The target is a plasmid stabilization system protein from Cyanophyceae.

Target sequence: MEVQFSKRAVRFLKKQDAKTADRIRQKILQLQSMLEVEGVIPFNELDIKKLKGQWDGYFRLRIGQIRVIFTVVAGEIEVLLIYDIDVRGSVYE

Starting antibody Fv, with each chain numbered sequentially: VH: EVQLVESGGGLVKPGGSLKLSCAASGFTFDIYQSSWVRQSPEKRLEWVAEVWFNGSKKYYPDTLTGRFTISRDNAKNTLYLEMTSLRSEDTAMYYCASRVSDEYYWGQGTLVTVSA VL: DIVMTQSPSSLAVSVGEKVTMSCRSSQSYSSGNFLGNFLAWFQQKPGQSPKMLIYWASRRASGVPDRFTGSGSGTDFTLTISSVQAEDLAVYYCKQLKFGGTFGGGTKLEIK

All structures and binding outcomes here are computed rather than measured, so experiments might show something different.

## Light Leu97Val

Leu97, in light CDR3, rests against target Glu38. Shortening it to valine leaves predicted binding about the same, and the starting design remains the reference for comparison. Valine only grazes target Val37 and Glu38, which suggests that the leucine contact contributes little.

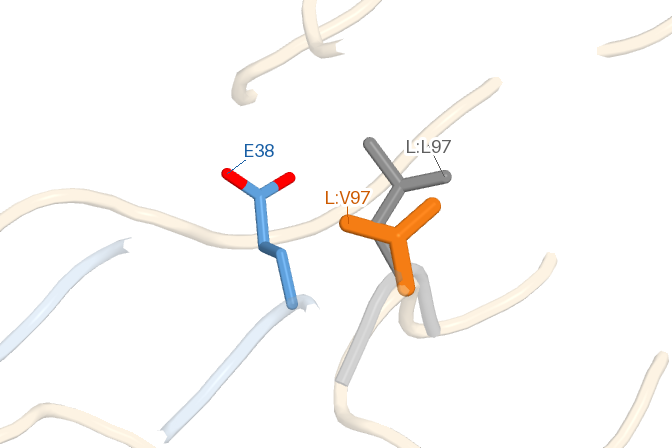
Light Leu97Val beside target Glu38, with the old side chain in gray, the new one in orange and the target in blue. Dashes in these pictures mark polar contacts in a single prediction; a bond that most other predictions lack is treated as absent in the text.

## Heavy Arg99Glu

In heavy CDR3, Arg99 forms a salt bridge with target Glu38 and lies against Val40. With glutamate here, the variant is far less likely to bind, by the model, and is discarded. No reliable bound arrangement emerges. The probable cause is that an attractive charge pair gives way to repulsion between carboxylates.

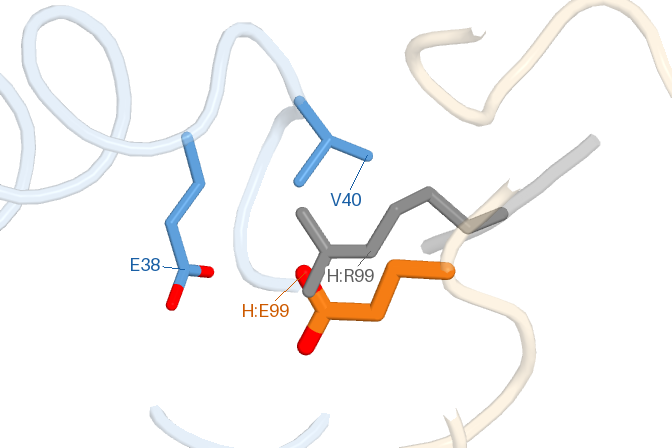
Heavy Arg99Glu with target Glu38 and Val40.

## Heavy Ser56Asp

Ser56 of heavy CDR2 touches Ala74 in a target loop. Aspartate is predicted to improve binding, and this variant becomes the reference. The new residue lies against target Ala74 and Gly75 and hydrogen-bonds to the backbone of both. A carboxylate is a good acceptor for exposed backbone amides, which may explain the gain. Elsewhere, heavy Phe53 reaches target Leu35, while heavy Arg99 loses touch with target Val40.

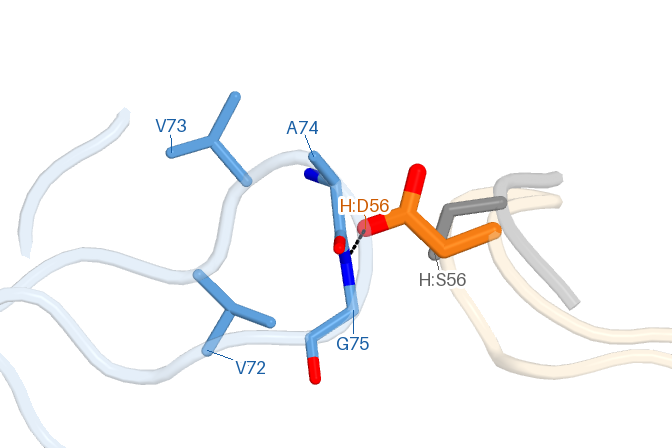
Heavy Ser56Asp alongside target Val72 through Gly75.

## Light Phe99Leu

Phe99, in light CDR3, makes a backbone-to-backbone hydrogen bond with target Val37 and covers Glu38 and Gly39. The leucine variant scores above the reference and replaces it, carrying heavy Asp56 along. The backbone bond survives, and leucine sits against target Val37 and Glu38. Light Lys98 also meets target Val37, while heavy Gln33 and Phe53 reach target Gly39 and Phe59, respectively. A smaller side chain may let the antibody settle more closely around this helix end.

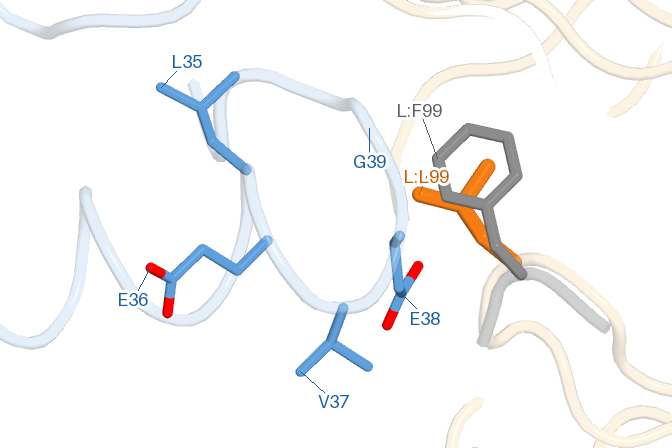
Light Phe99Leu next to target Leu35 through Gly39.

## Heavy Lys57Asn

Lys57 lies in heavy CDR2, against target Gly75. Asparagine is predicted to impair binding severely, so lysine stays. The shorter residue makes no lasting contact with the target, and heavy Asp102 loses its hydrogen bond to target Asn44. Lysine's reach or charge may help position the loop, although these contacts do not fully explain so large an effect.

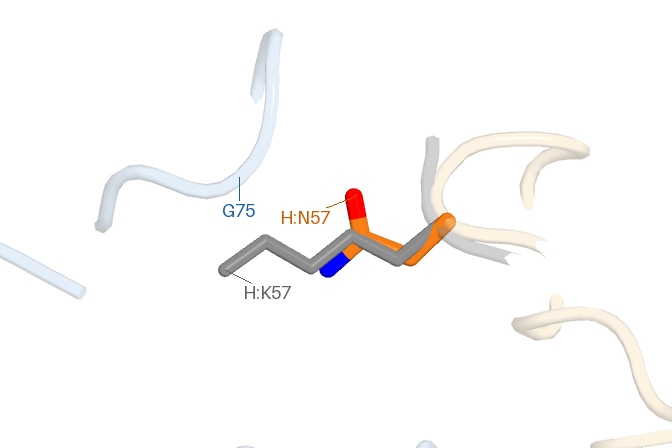
Heavy Lys57Asn with target Gly75.

## Light Phe38Tyr

The ring of Phe38, in light CDR1, contacts target Met34, Val37 and Glu38. The tyrosine variant scores level with the reference and is not adopted. It retains the contacts with target Val37 and Glu38 but not Met34, and its hydroxyl finds no hydrogen-bonding partner on the target. The shared ring probably does the useful work.

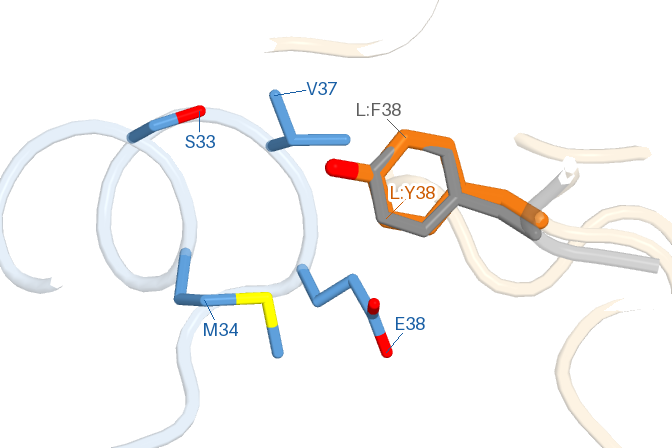
Light Phe38Tyr near target Ser33, Met34, Val37 and Glu38.

## Heavy Asp102His

Asp102 of heavy CDR3 hydrogen-bonds to target Asn44 but sits near the like charge of target Glu45. By the model, histidine makes binding neither more nor less likely, and the reference stands. Histidine keeps the hydrogen bond and leans on Asn44, while heavy Arg99 gains a bond to the target Glu38 backbone. Since removing the negative charge brings no benefit, the repulsion is presumably mild.

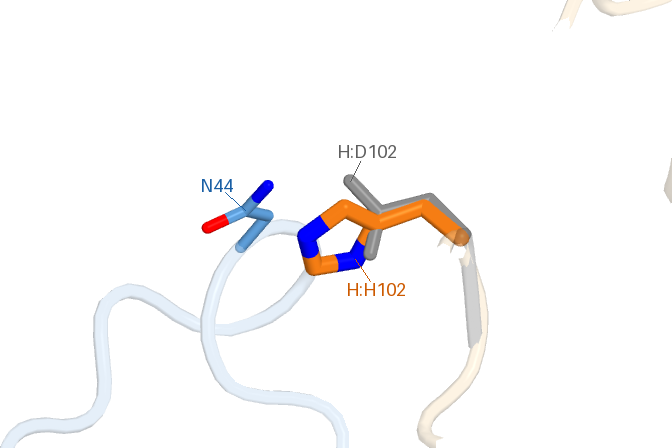
Heavy Asp102His beside target Asn44.

## Light Leu99Asn

Leu99 in light CDR3 rests on target Val37 and Glu38, with its backbone bonded to Val37. Asparagine is predicted to bind about as tightly, so leucine is retained. The backbone bond persists, and the new amide hydrogen-bonds to the backbone of target Glu36 and Val37. Heavy Gln33 trades its contact with target Gly39 for a bond to the Glu38 backbone. Polar bonds apparently compensate for lost packing, so compact size may matter more here than hydrophobicity.

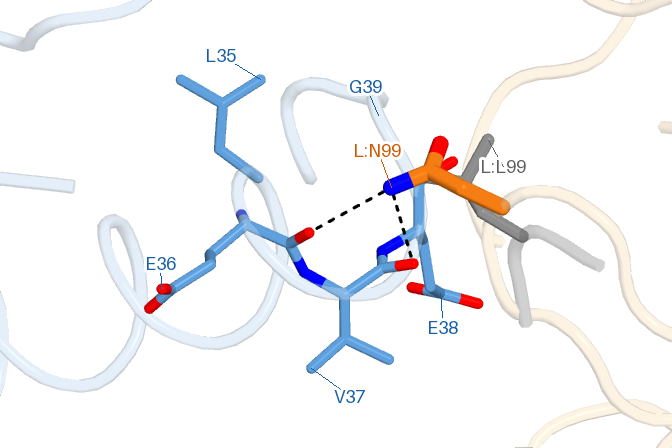
Light Leu99Asn next to target Leu35 through Gly39.

## Heavy Phe53Leu

Phe53, in heavy CDR2, fits against a hydrophobic patch formed by target Leu35, Ile41, Phe59 and Val72. The leucine variant is greatly inferior by the score and is dropped. Leucine merely brushes target Gly39 and Ile41, and heavy Asp56 loses its hold on target Gly75. A new contact between heavy Ser101 and target Pro42 does not compensate. The patch seems to need a broad ring, which may also steady the neighboring loop residues.

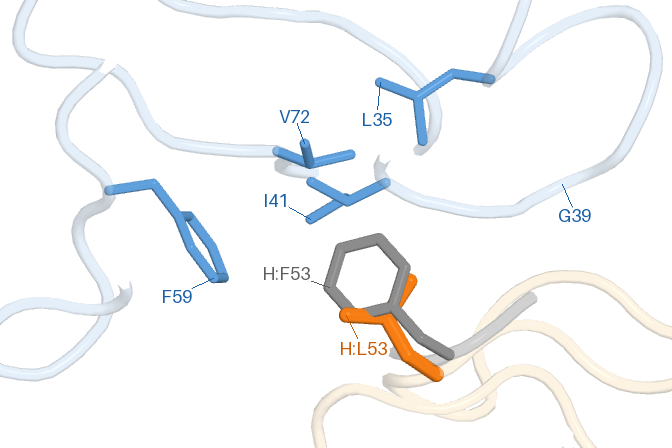
Heavy Phe53Leu among target Leu35, Gly39, Ile41, Phe59 and Val72.

## Light Tyr29Phe

Tyr29 of light CDR1 leans on target Val37. Removing its hydroxyl has no appreciable effect on predicted binding, and the reference is unchanged. Phenylalanine makes the same contact, so the hydroxyl appears dispensable.

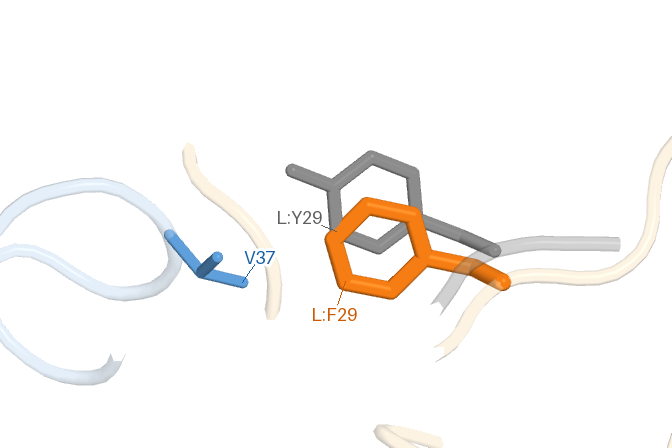
Light Tyr29Phe with target Val37.

## Heavy Gln33Leu

In the reference, Gln33 of heavy CDR1 lies against Gly39 and Val40 in a target loop. The leucine variant is predicted to bind more tightly and becomes the new reference, joining heavy Asp56 and light Leu99. Leucine contacts target Val40, light Phe34 gains target Leu46, and heavy Trp52 loses target Gly39. A hydrocarbon side chain plausibly suits valine better than an amide, which is costly to bury without a steady hydrogen bond.

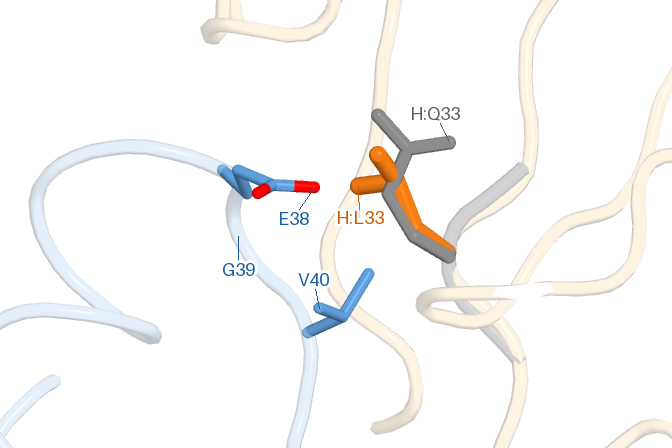
Heavy Gln33Leu beside target Glu38, Gly39 and Val40.

## Light Phe38Tyr with heavy Leu33

In the updated reference, Phe38 of light CDR1 touches target Val37 and Glu38. Tyrosine again scores about the same and is not carried forward. Both contacts remain, supporting the inference that either ring serves this surface.

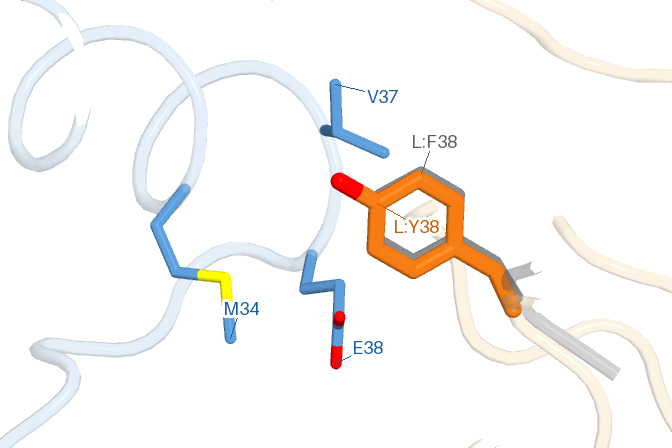
Light Phe38Tyr near target Met34, Val37 and Glu38.

## Heavy Ile31Leu

Ile31, in heavy CDR1, sits against target Phe43 and Lys50. Its isomer leucine leaves the modelled likelihood of binding essentially unaltered, so isoleucine stays. Leucine keeps these contacts and adds target Phe59. Light Asn33 and Phe38 reach target Leu29 and Met34, respectively, while light Phe34 loses target Leu46. The site appears to accept either branching pattern.

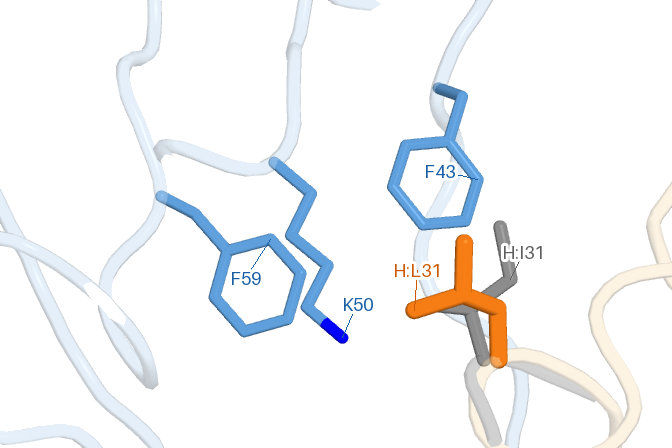
Heavy Ile31Leu with target Phe43, Lys50 and Phe59.

## Light Tyr29Leu

Tyr29 in light CDR1 has no persistent target contact in the current reference. The leucine variant is neither superior nor inferior by the score and is set aside. Leucine also stays clear of the target, so this position is probably peripheral. Elsewhere, heavy Leu33 and Val100 meet target Gly39 and Phe43, respectively, and heavy Asp102 approaches the like-charged target Glu45.

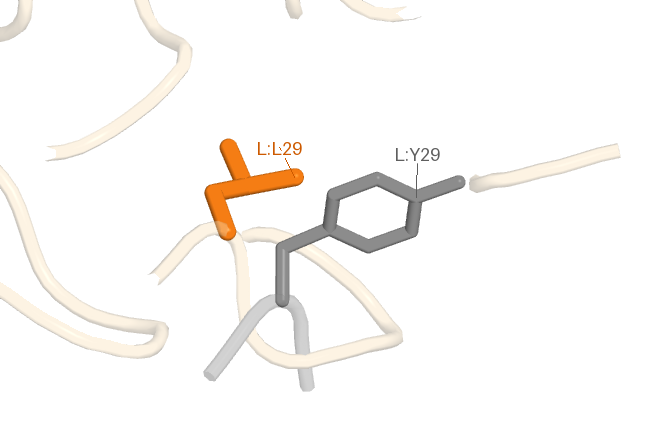
Light Tyr29Leu, with no target residue close enough to be drawn.

## Heavy Trp52Gln

Trp52 of heavy CDR2 spans target Met1, Val72 and Gly75. With glutamine, the antibody is predicted to bind much more weakly, and tryptophan is kept. Glutamine only skims target Met1 and Leu35. Heavy Asp56 disengages from target Gly75 and light Phe34 from target Leu46, although heavy Ile31 and Val100 reach target Phe59 and Phe43. A slim polar side chain probably cannot replace the indole's wide surface or its support for the loop.

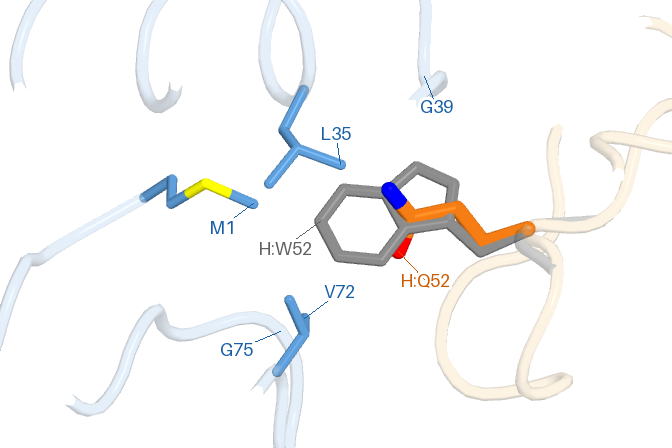
Heavy Trp52Gln among target Met1, Leu35, Gly39, Val72 and Gly75.

## Heavy Ser101Pro

Ser101, in heavy CDR3, makes only glancing contact with target Val40, Pro42 and Glu45. The proline variant scores on a par with the reference, which is retained. Proline packs against those residues and target Met34, and heavy Ile31, Leu33 and Val100 also gain contacts. Why the extra packing brings no predicted benefit is unclear.

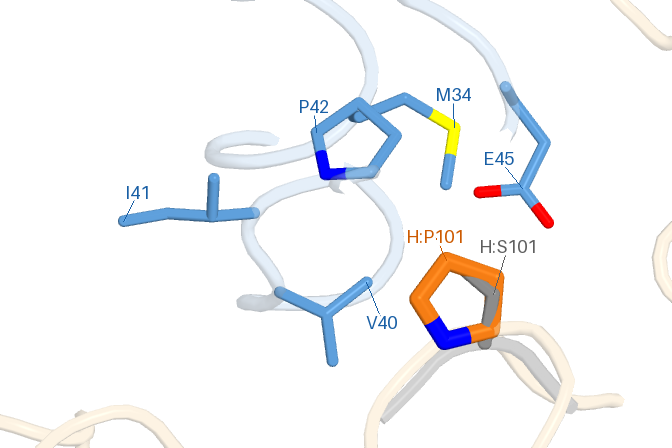
Heavy Ser101Pro with target Met34, Val40, Ile41, Pro42 and Glu45.

## What the predictions favor

The best design combines heavy Gln33Leu/Ser56Asp with light Phe99Leu. It scores far above the starting antibody, and its interface is modelled with confidence.

Final sequence: VH: EVQLVESGGGLVKPGGSLKLSCAASGFTFDIYLSSWVRQSPEKRLEWVAEVWFNGDKKYYPDTLTGRFTISRDNAKNTLYLEMTSLRSEDTAMYYCASRVSDEYYWGQGTLVTVSA VL: DIVMTQSPSSLAVSVGEKVTMSCRSSQSYSSGNFLGNFLAWFQQKPGQSPKMLIYWASRRASGVPDRFTGSGSGTDFTLTISSVQAEDLAVYYCKQLKLGGTFGGGTKLEIK

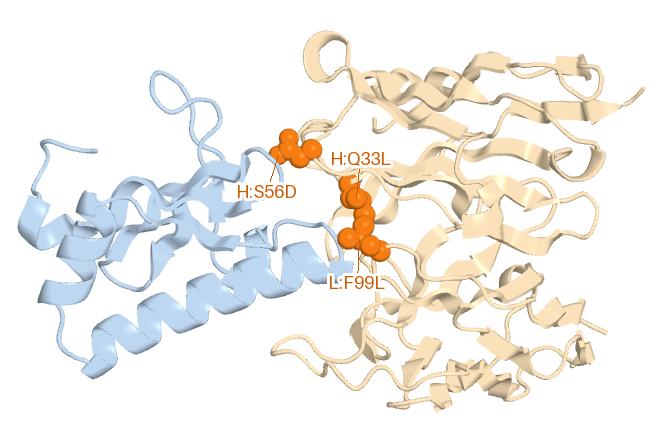
The final complex, with the target in pale blue, the antibody in pale orange and the side chains that differ from the start as orange spheres.

The predictions favor large aromatic residues in heavy CDR2, with Trp52 over target Met1, Val72 and Gly75, and Phe53 on target Ile41, Phe59 and Val72. Beside them, heavy Asp56 supplies an acceptor for the backbone of target Ala74 and Gly75, and heavy Lys57 is preferred to asparagine. Heavy Asn54 bonds to the target Val72 backbone and heavy Asp30 pairs with target Lys50, though neither is tested by substitution.

Around target Val37 to Val40, the model favors a positive heavy Arg99 opposite Glu38, a nonpolar heavy Leu33 against Val40, and a compact leucine or asparagine at light 99 that preserves the backbone bond to Val37. Light Phe34, Leu35 and Trp56, also untested, cover target Met34 and Glu45. Light 29, 38 and 97 and heavy 31, 101 and 102 tolerate the substitutions tried without a predicted gain. The changes to avoid are a negative charge facing target Glu38, shortening heavy Lys57 to asparagine, and giving up the aromatic ring at heavy 52 or 53.